# Shaping a nanobody against a sugar-phosphate isomerase domain

A glutamate sits on a strand of this target, beside a helical surface rich in leucines. That meeting of charge and grease is our site, on a glucosamine/galactosamine-6-phosphate isomerase domain-containing protein from an unclassified Pseudomonas. The binder is a nanobody. Every structure and binding effect described here is computed, not measured.

Target sequence: MAKARFLGLYSAAANLEEAALQADSLLAELPGIDVLVLGMGDDGHTASLFPNSPNLAEALKVDGTRRCWPMLAPSVPHQRLSMSRALLASARNSLLSISGQSKLTTLSAALAGDAVAEMPIRAFLQTPLEIYWCP

Starting nanobody: QVQLVETGGGLVQPGGSLRLSCTASGFTFSLYFMTWYRQAPGKQRELVAVISSRSSFTNYTDSVRGRFTISRDNTKNMVYLQMNSLKPEDTAVYYCNVGRNGSWGQGTQVTVSS

In silico complex, binder last:
């Protein structure tokens, strides 16, 4: 019986850039994503695709080949890694799991506009997305 | 594939009321937030209202808050927009959607004119 493997993106690399490249190589070896479960921040970020991160434009490329990018979060820990939009969007089934009233306000704001870099969750709202919300 | 059919538009005098309906198919309706958008001539499509999958959350653009009510019936795969106290500024083609999906229906015309 195959046991489930639990793989974190972060590694014991010398710096964040090296950790991202190691994660990218690891992700390249995985089969396709069957199920993607996303969260969302109050700023509309998802995964670690944060607004105003220096690498965000590259990470949001629809046809990008790189699978993991260093990101800069506004909260601790500021150094993050994120899977790219292209990788995440390739999932066969996607759902958004969010909780609390503030997230419903954020979701409504995301639905009101189209600029993906301002609220990265918008990249996943442009196709049908199952959304689970609890108080 | 997602299919959305809007009905219930028409010509109405200022202060009047209309109820729009949207029939949805091609997806599991009860799992998704539904939205209404509108587009006036020469303007961009704008969000009007949103309703959560179980109707526990609704929101409205400021210009319609208190006058419009979004609702849904998950047993019939339908979403509704009750529009009261209509103003000439509400004249537009109205569209329902699954969030902000790229698949739009034909919409239904609402015209508020004296």
């Amino acid at each position: 019986m195959a046991k489930a493997r639990f793989l974190g993106l972060y590694s014991a690399a010398a710096n964040l850039e090296e950790a991202a490249l190691q994660a990218d190589s690891l992700l390249a070896e995985l089969p396709g994503i069957d199920v993607l479960v996303l969260g969302m921040g109050d700023d509309g970020h998802t995964a670690s695709l944060f607004p105003n991160s220096p690498n965000l434009a590259e990470a949001l490329k629809v046809d990008g080949t790189r699978r993991c990018w260093p990101m800069l979060a506004p909260s601790v820990p500021h150094q993050r890694l994120s899977m790219s939009r292209a990788l995440l969007a390739s999932a066969r089934n996607s759902l958004l799991s969010i909780s609390g009233q503030s997230k419903l306000t954020t979701l409504s704001a995301a639905l009101a506009g189209d600029a993906v870099a301002e609220m990265p969750i918008r990249a996943f709202l442009q196709t049908p997305l199952e959304i689970y919300w609890c108080p | 594939q997602v299919q959305l059919v809007e009905t219930g538009g028409g010509l109405v005098q200022p202060g009047g009321s209309l109820r729009l309906s949207c029939t949805a198919s091609g997806f599991t309706f009860s799992l998704y937030f539904m939205t209404w958008y509108r587009q006036a001539p020469g303007k961009q499509r704008e969000l009007v209202a949103v309703i959560s999958s179980r109707s526990s959350f609704t929101n409205y653009t400021d210009s319609v808050r208190g006058r419009f009510t979004i609702s849904r019936d998950n047993t019939k795969n339908m979403v509704y927009l009750q529009m009261n106290s209509l103003k000439p500024e509400d004249t537009a083609v109205y569209y329902c959607n699954v969030g902000r999906n790229g698949s739009w229906g034909q919409g239904t015309q609402v015209t508020v004119s004296s």

Numbering runs sequentially along each chain, with no antibody scheme. Below, residues numbered up to 101 are the nanobody's, and those from 104 onward are the target's. Each mutant is built on, and compared with, the best design so far: the working design.

## N59S and G99Q

N59 in CDR2 hydrogen-bonds to target S108, while G99 in CDR3 grazes L111. With N59S and G99Q, which way would predicted binding move?

Sharply downward, with no convincing pose. Serine may not reach S108, or glutamine may crowd L111, but the pair cannot tell us which.

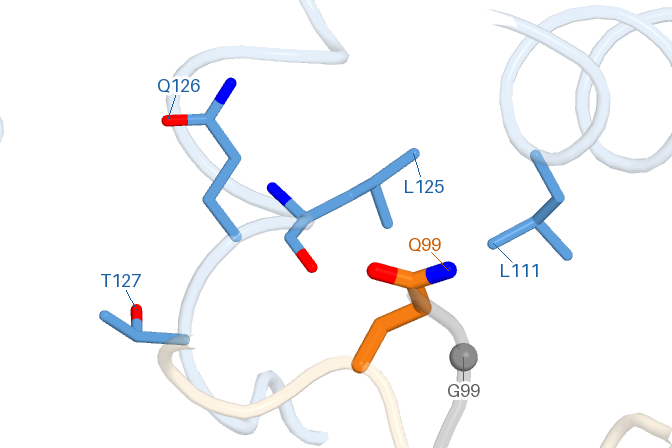
G99Q laid onto the earlier pose near L111 and L125, with the old side chain gray, the new one orange and target residues blue. In every panel, a dashed line is a polar contact in that particular model; a bond that most other predictions lack is treated as absent in the text.

## N101K

N101 in CDR3 rests against target P128. Is N101K worth pursuing?

No, it is predicted to bind worse, and its placement is uncertain. A long, charged side chain may be awkward beside this uncharged loop.

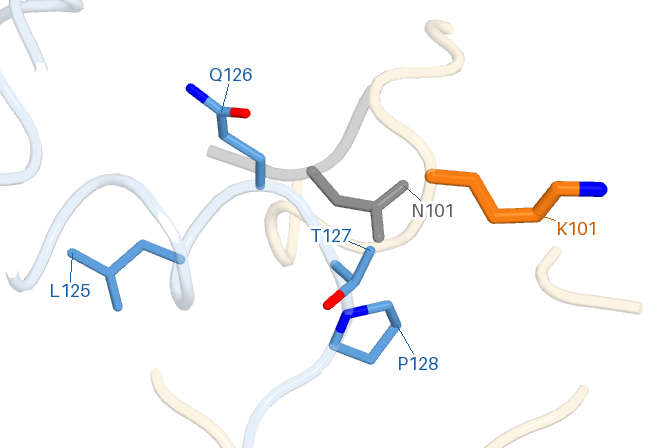
N101K laid onto the earlier pose near target Q126, T127 and P128.

## L31H

L31 in CDR1 leans on target E130. Would L31H weaken predicted binding?

No, it improves it. Histidine keeps the packing and adds a hydrogen bond to E130, while the nanobody's V50 picks up L111. A hydrogen-bond donor probably suits the carboxylate better than leucine does. L31H joins the working design.

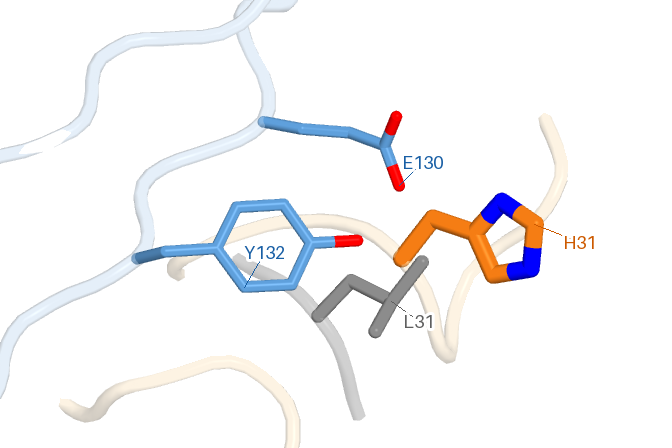
L31H beside target E130 and Y132.

## F33M and F57Q

F33 in CDR1 packs against target L107 and I131, and F57 in CDR2 against L104 and W133. Where would F33M with F57Q take binding?

Far downward, in the prediction, and no reliable pose emerges. Removing both rings probably leaves this hydrophobic patch poorly covered, though either substitution could be responsible.

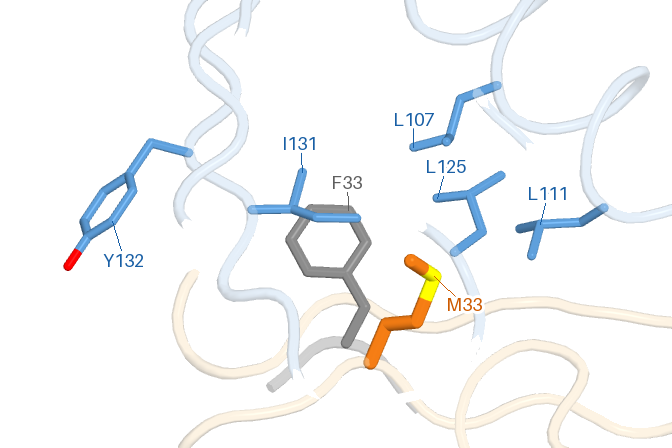
F33M near target L107, L111, L125 and I131.

## Y32I and R100S

Y32 in CDR1 lies along target P128, L129 and E130. R100 in CDR3 packs on L111, hydrogen-bonds to its backbone and forms a salt bridge with D114. Is Y32I with R100S worth following up?

No, predicted binding is much worse, with no settled pose. The shorter side chains plausibly give up contacts on both sides of the site.

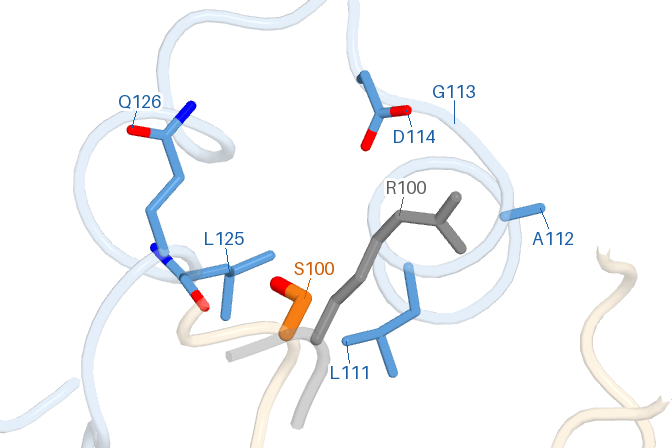
R100S laid onto the earlier pose near target L111, G113 and D114.

## H31E and N101H

H31 hydrogen-bonds to target E130, and N101 brushes the stretch from L125 to P128. Would H31E with N101H bind less well?

Yes, the prediction is worse. E31 only skims L129 and E130, and H101 skims Q126. The nanobody's R54 gains a salt bridge to E130, but the hydrogen bond from position 31 is gone. Repulsion between the glutamates is a likely contributor, although N101H may also matter.

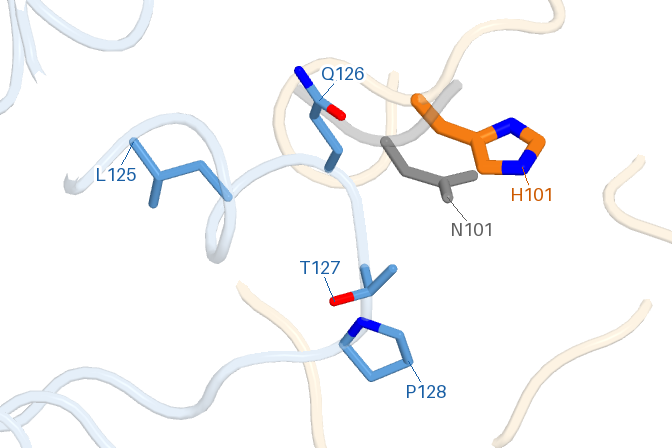
N101H near target Q126, T127 and P128.

## G99R

G99 makes only glancing contact with target L111. If it becomes arginine, which way does predicted binding go?

Probably nowhere. R99 packs on L111, hydrogen-bonds to the backbones of L111 and G113, and forms a salt bridge with D114. The pose shifts, bringing new packing for H31, Y32 and R54 but separating L47 from target A112. The contacts do not explain why so many gains yield no benefit, and the working design keeps its glycine.

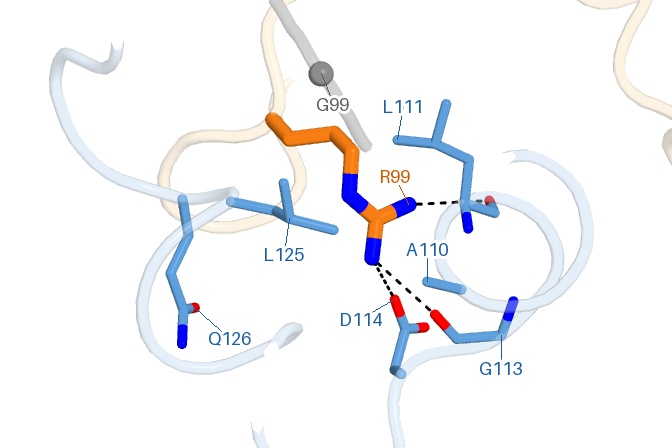
G99R near target L111, G113 and D114, with the old binder laid onto the new pose.

## F57I

F57 sits against target L104 and W133. Is F57I a promising route?

No, it is predicted to bind far worse and finds no dependable pose. Isoleucine is hydrophobic too, so the ring's reach and flat shape probably matter. This also suggests that F57Q could account for the earlier drop without F33M.

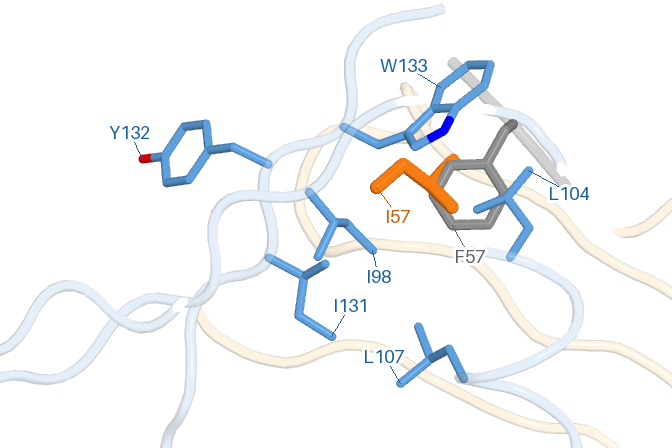
F57I near target L104, L107, I131 and W133.

## Y32R and F33W

Y32 covers target P128 through E130, and F33 meets L107 and I131. Would Y32R with F33W reduce predicted binding?

Yes, by a lot, leaving the pose unresolved. Tryptophan may be too bulky, or arginine a poor stand-in for a ring against proline.

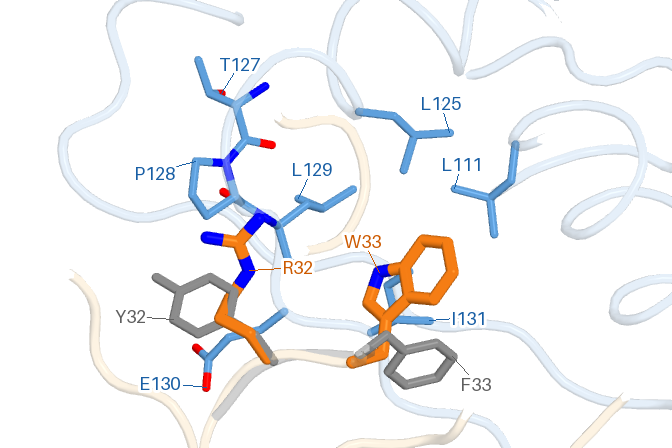
F33W and Y32R laid onto the earlier pose near target L125, P128, E130 and I131.

## Y32V and T35L

Y32 rests on the target's P128 to E130 stretch, and T35 in CDR1 just reaches L111. How would binding respond to Y32V with T35L?

It is predicted to fall steeply, with no clear pose. Valine may cover too little of the loop, and leucine may crowd L111.

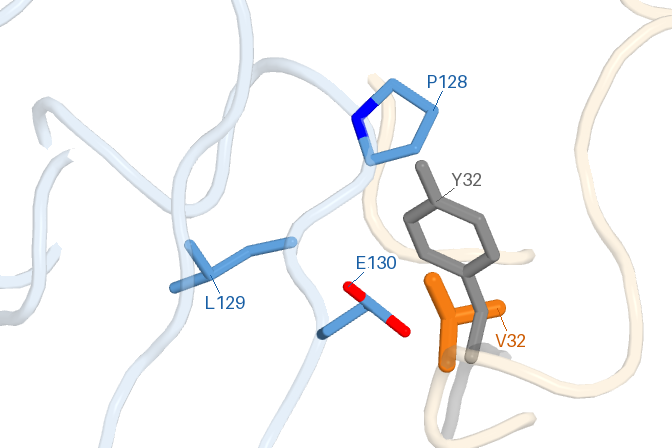
Y32V laid onto the earlier pose beside target P128, L129 and E130.

## F33L

F33 presses against target L107 and I131. Is F33L worth pursuing?

Yes, it is predicted to bind better. L33 packs on L125 instead. H31 now lies against P128 and makes a backbone-to-backbone hydrogen bond with L129, while Y32 reaches Q126 and L47 lets go of A112. The smaller side chain seems to let CDR1 settle against the target loop. F33L is carried forward.

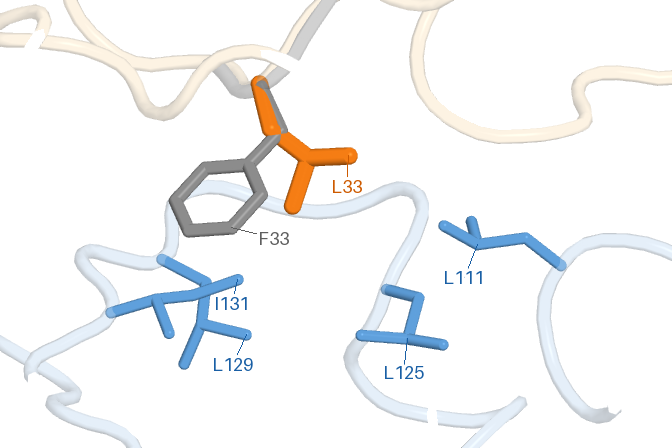
F33L near target L111, L125 and I131, with the old binder laid onto the new pose.

## Y32Q and F57P

Y32 now packs along target Q126, T127 and P128, and F57 spans L104, L107, I131 and W133. Would Y32Q with F57P bind less well?

Yes, far less well by prediction, and without a trustworthy pose. Given F57I, losing that ring could be enough, so we learn little about Y32Q.

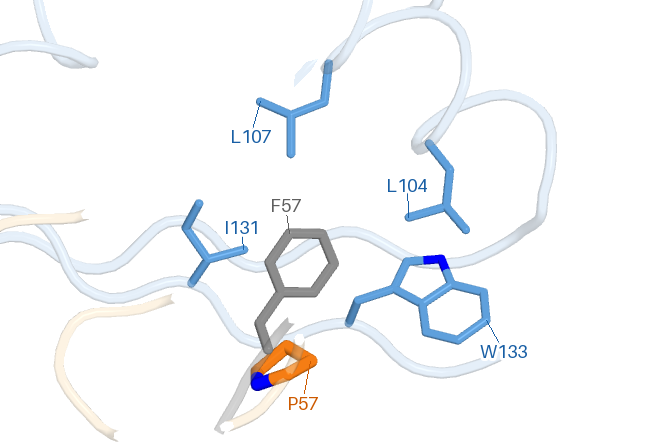
F57P laid onto the earlier pose near target L104, L107, I131 and W133.

## S53E

S53 in CDR2 hydrogen-bonds to target E130 through both backbone and side chain. Which direction would S53E push predicted binding?

Steeply downward. E53 merely brushes I131. L47 regains A112, but H31 loses P128 and L129, and Y32 loses Q126. Replacing a donor with a negative charge beside E130 probably unseats the neighboring loop as well.

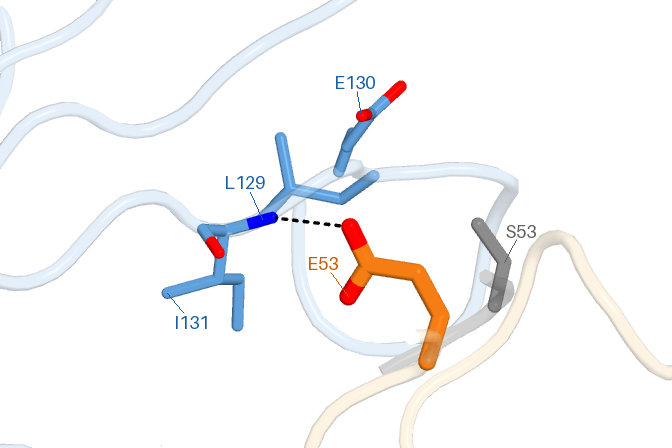
S53E near target L129, E130 and I131.

## H31Y and S52R

H31 contacts target P128 and the L129 backbone, while S52 in CDR2 hydrogen-bonds to E130. Does H31Y with S52R merit a closer look?

No, predicted binding is far worse, and no firm pose appears. Arginine complements E130 in charge but may not fit where serine does. The larger tyrosine could also be at fault.

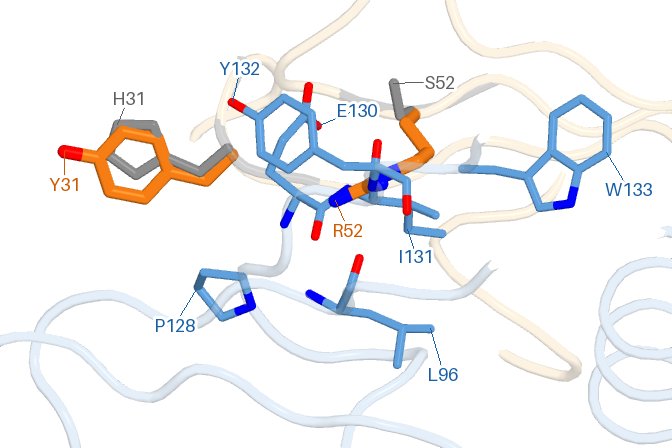
S52R and H31Y laid onto the earlier pose near target P128, E130 and Y132.

## S56P

S56 in CDR2 hydrogen-bonds to target E130 and the backbone of I131. Would S56P cost binding?

Yes, the predicted loss is large. P56 holds no lasting contact and the pose shifts: H31 leaves P128 and L129, Y32 slides from Q126 toward L129 and E130, and L47 returns to A112. Proline cannot donate hydrogen bonds and may also bend the loop.

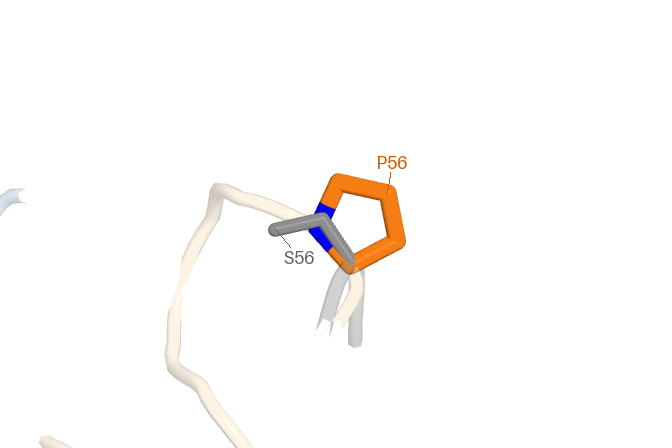
S56P with the old binder laid onto the new pose, and no target residue close enough to draw.

## T35Y

T35 now packs against target L111. Where would T35Y send predicted binding?

A long way down, with no credible pose. There is probably too little room against L111 for a ring, which also fits the result with T35L.

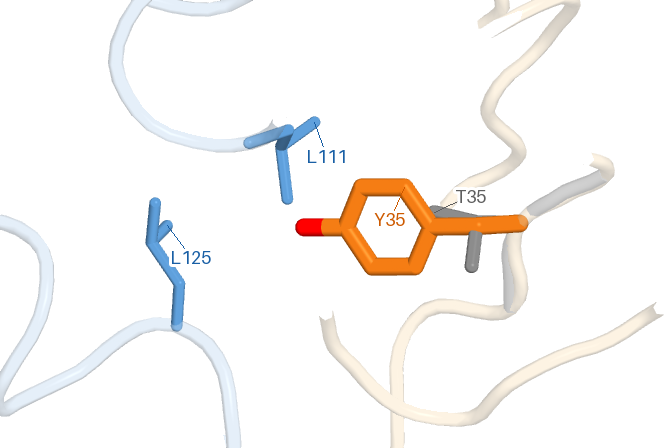
T35Y laid onto the earlier pose near target L111 and L125.

## T58I and N101S

T58 in CDR2 has no persistent target contact, and N101 grazes Q126. Is T58I with N101S worth pursuing?

Yes, it is predicted to bind better. I58 still holds no contact, and S101 still only grazes Q126. Elsewhere, L33 gains I131, and R100 packs on L111 while giving up its A112 packing and D114 salt bridge. The effect looks indirect, and neither substitution can be credited alone. Both enter the working design.

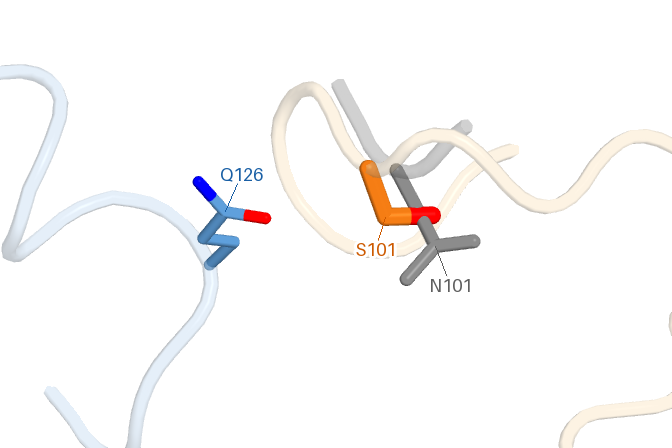
N101S beside target Q126.

## L33Y

L33 nestles against target L125 and I131. Would L33Y bind less well?

Yes, much less well in the prediction, which gives no secure pose. Tyrosine probably overfills this spot and puts a hydroxyl among hydrophobic side chains.

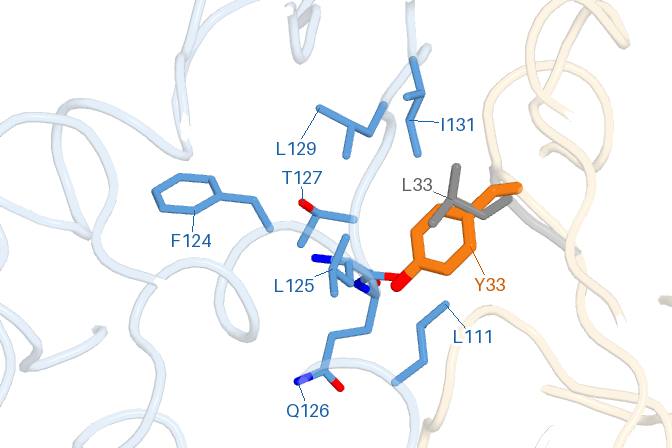
L33Y laid onto the earlier pose near target L111, L125 and I131.

## The final design

The best design carries L31H, F33L, T58I and N101S. It is predicted to bind far better than the start, with a confidently modelled interface.

Final nanobody: QVQLVETGGGLVQPGGSLRLSCTASGFTFSHYLMTWYRQAPGKQRELVAVISSRSSFINYTDSVRGRFTISRDNTKNMVYLQMNSLKPEDTAVYYCNVGRSGSWGQGTQVTVSS

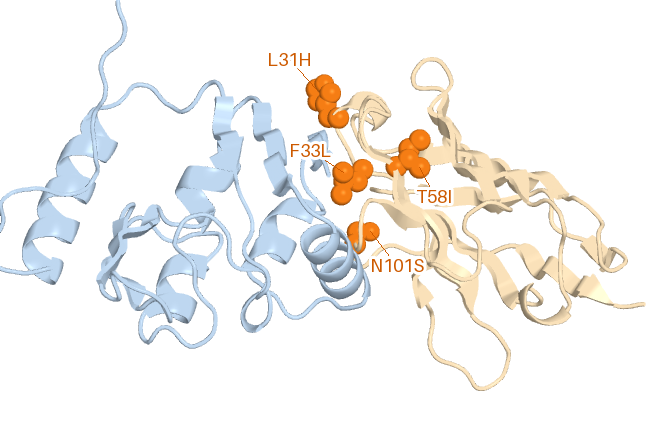
The final complex, with the target pale blue, the nanobody pale orange and side chains that differ from the start as orange spheres.

## What this target wants

Around target E130, the predictions favor small hydrogen-bond donors: serines at nanobody positions 52, 53 and 56, supported by the backbone of R54. Nearby, they favor histidine over leucine at 31, where it ends up against P128 and L129. Y32 covers Q126 through P128, and every mutant replacing it fares poorly, although none changes it alone.

On the hydrophobic surface, they favor matching shapes. Position 57 wants phenylalanine across L104, L107, I131 and W133, while 33 prefers leucine against L125 and I131. Target L111 is surrounded by a compact T35, along with Y37, L47, V50 and R100, with Y37 and R100 also hydrogen-bonding to its backbone. Salt bridges to D114 appear optional.

The predictions argue against negative charge near E130, proline at 56, tyrosine at 33 or 35, lysine at 101, and giving up the ring at 57.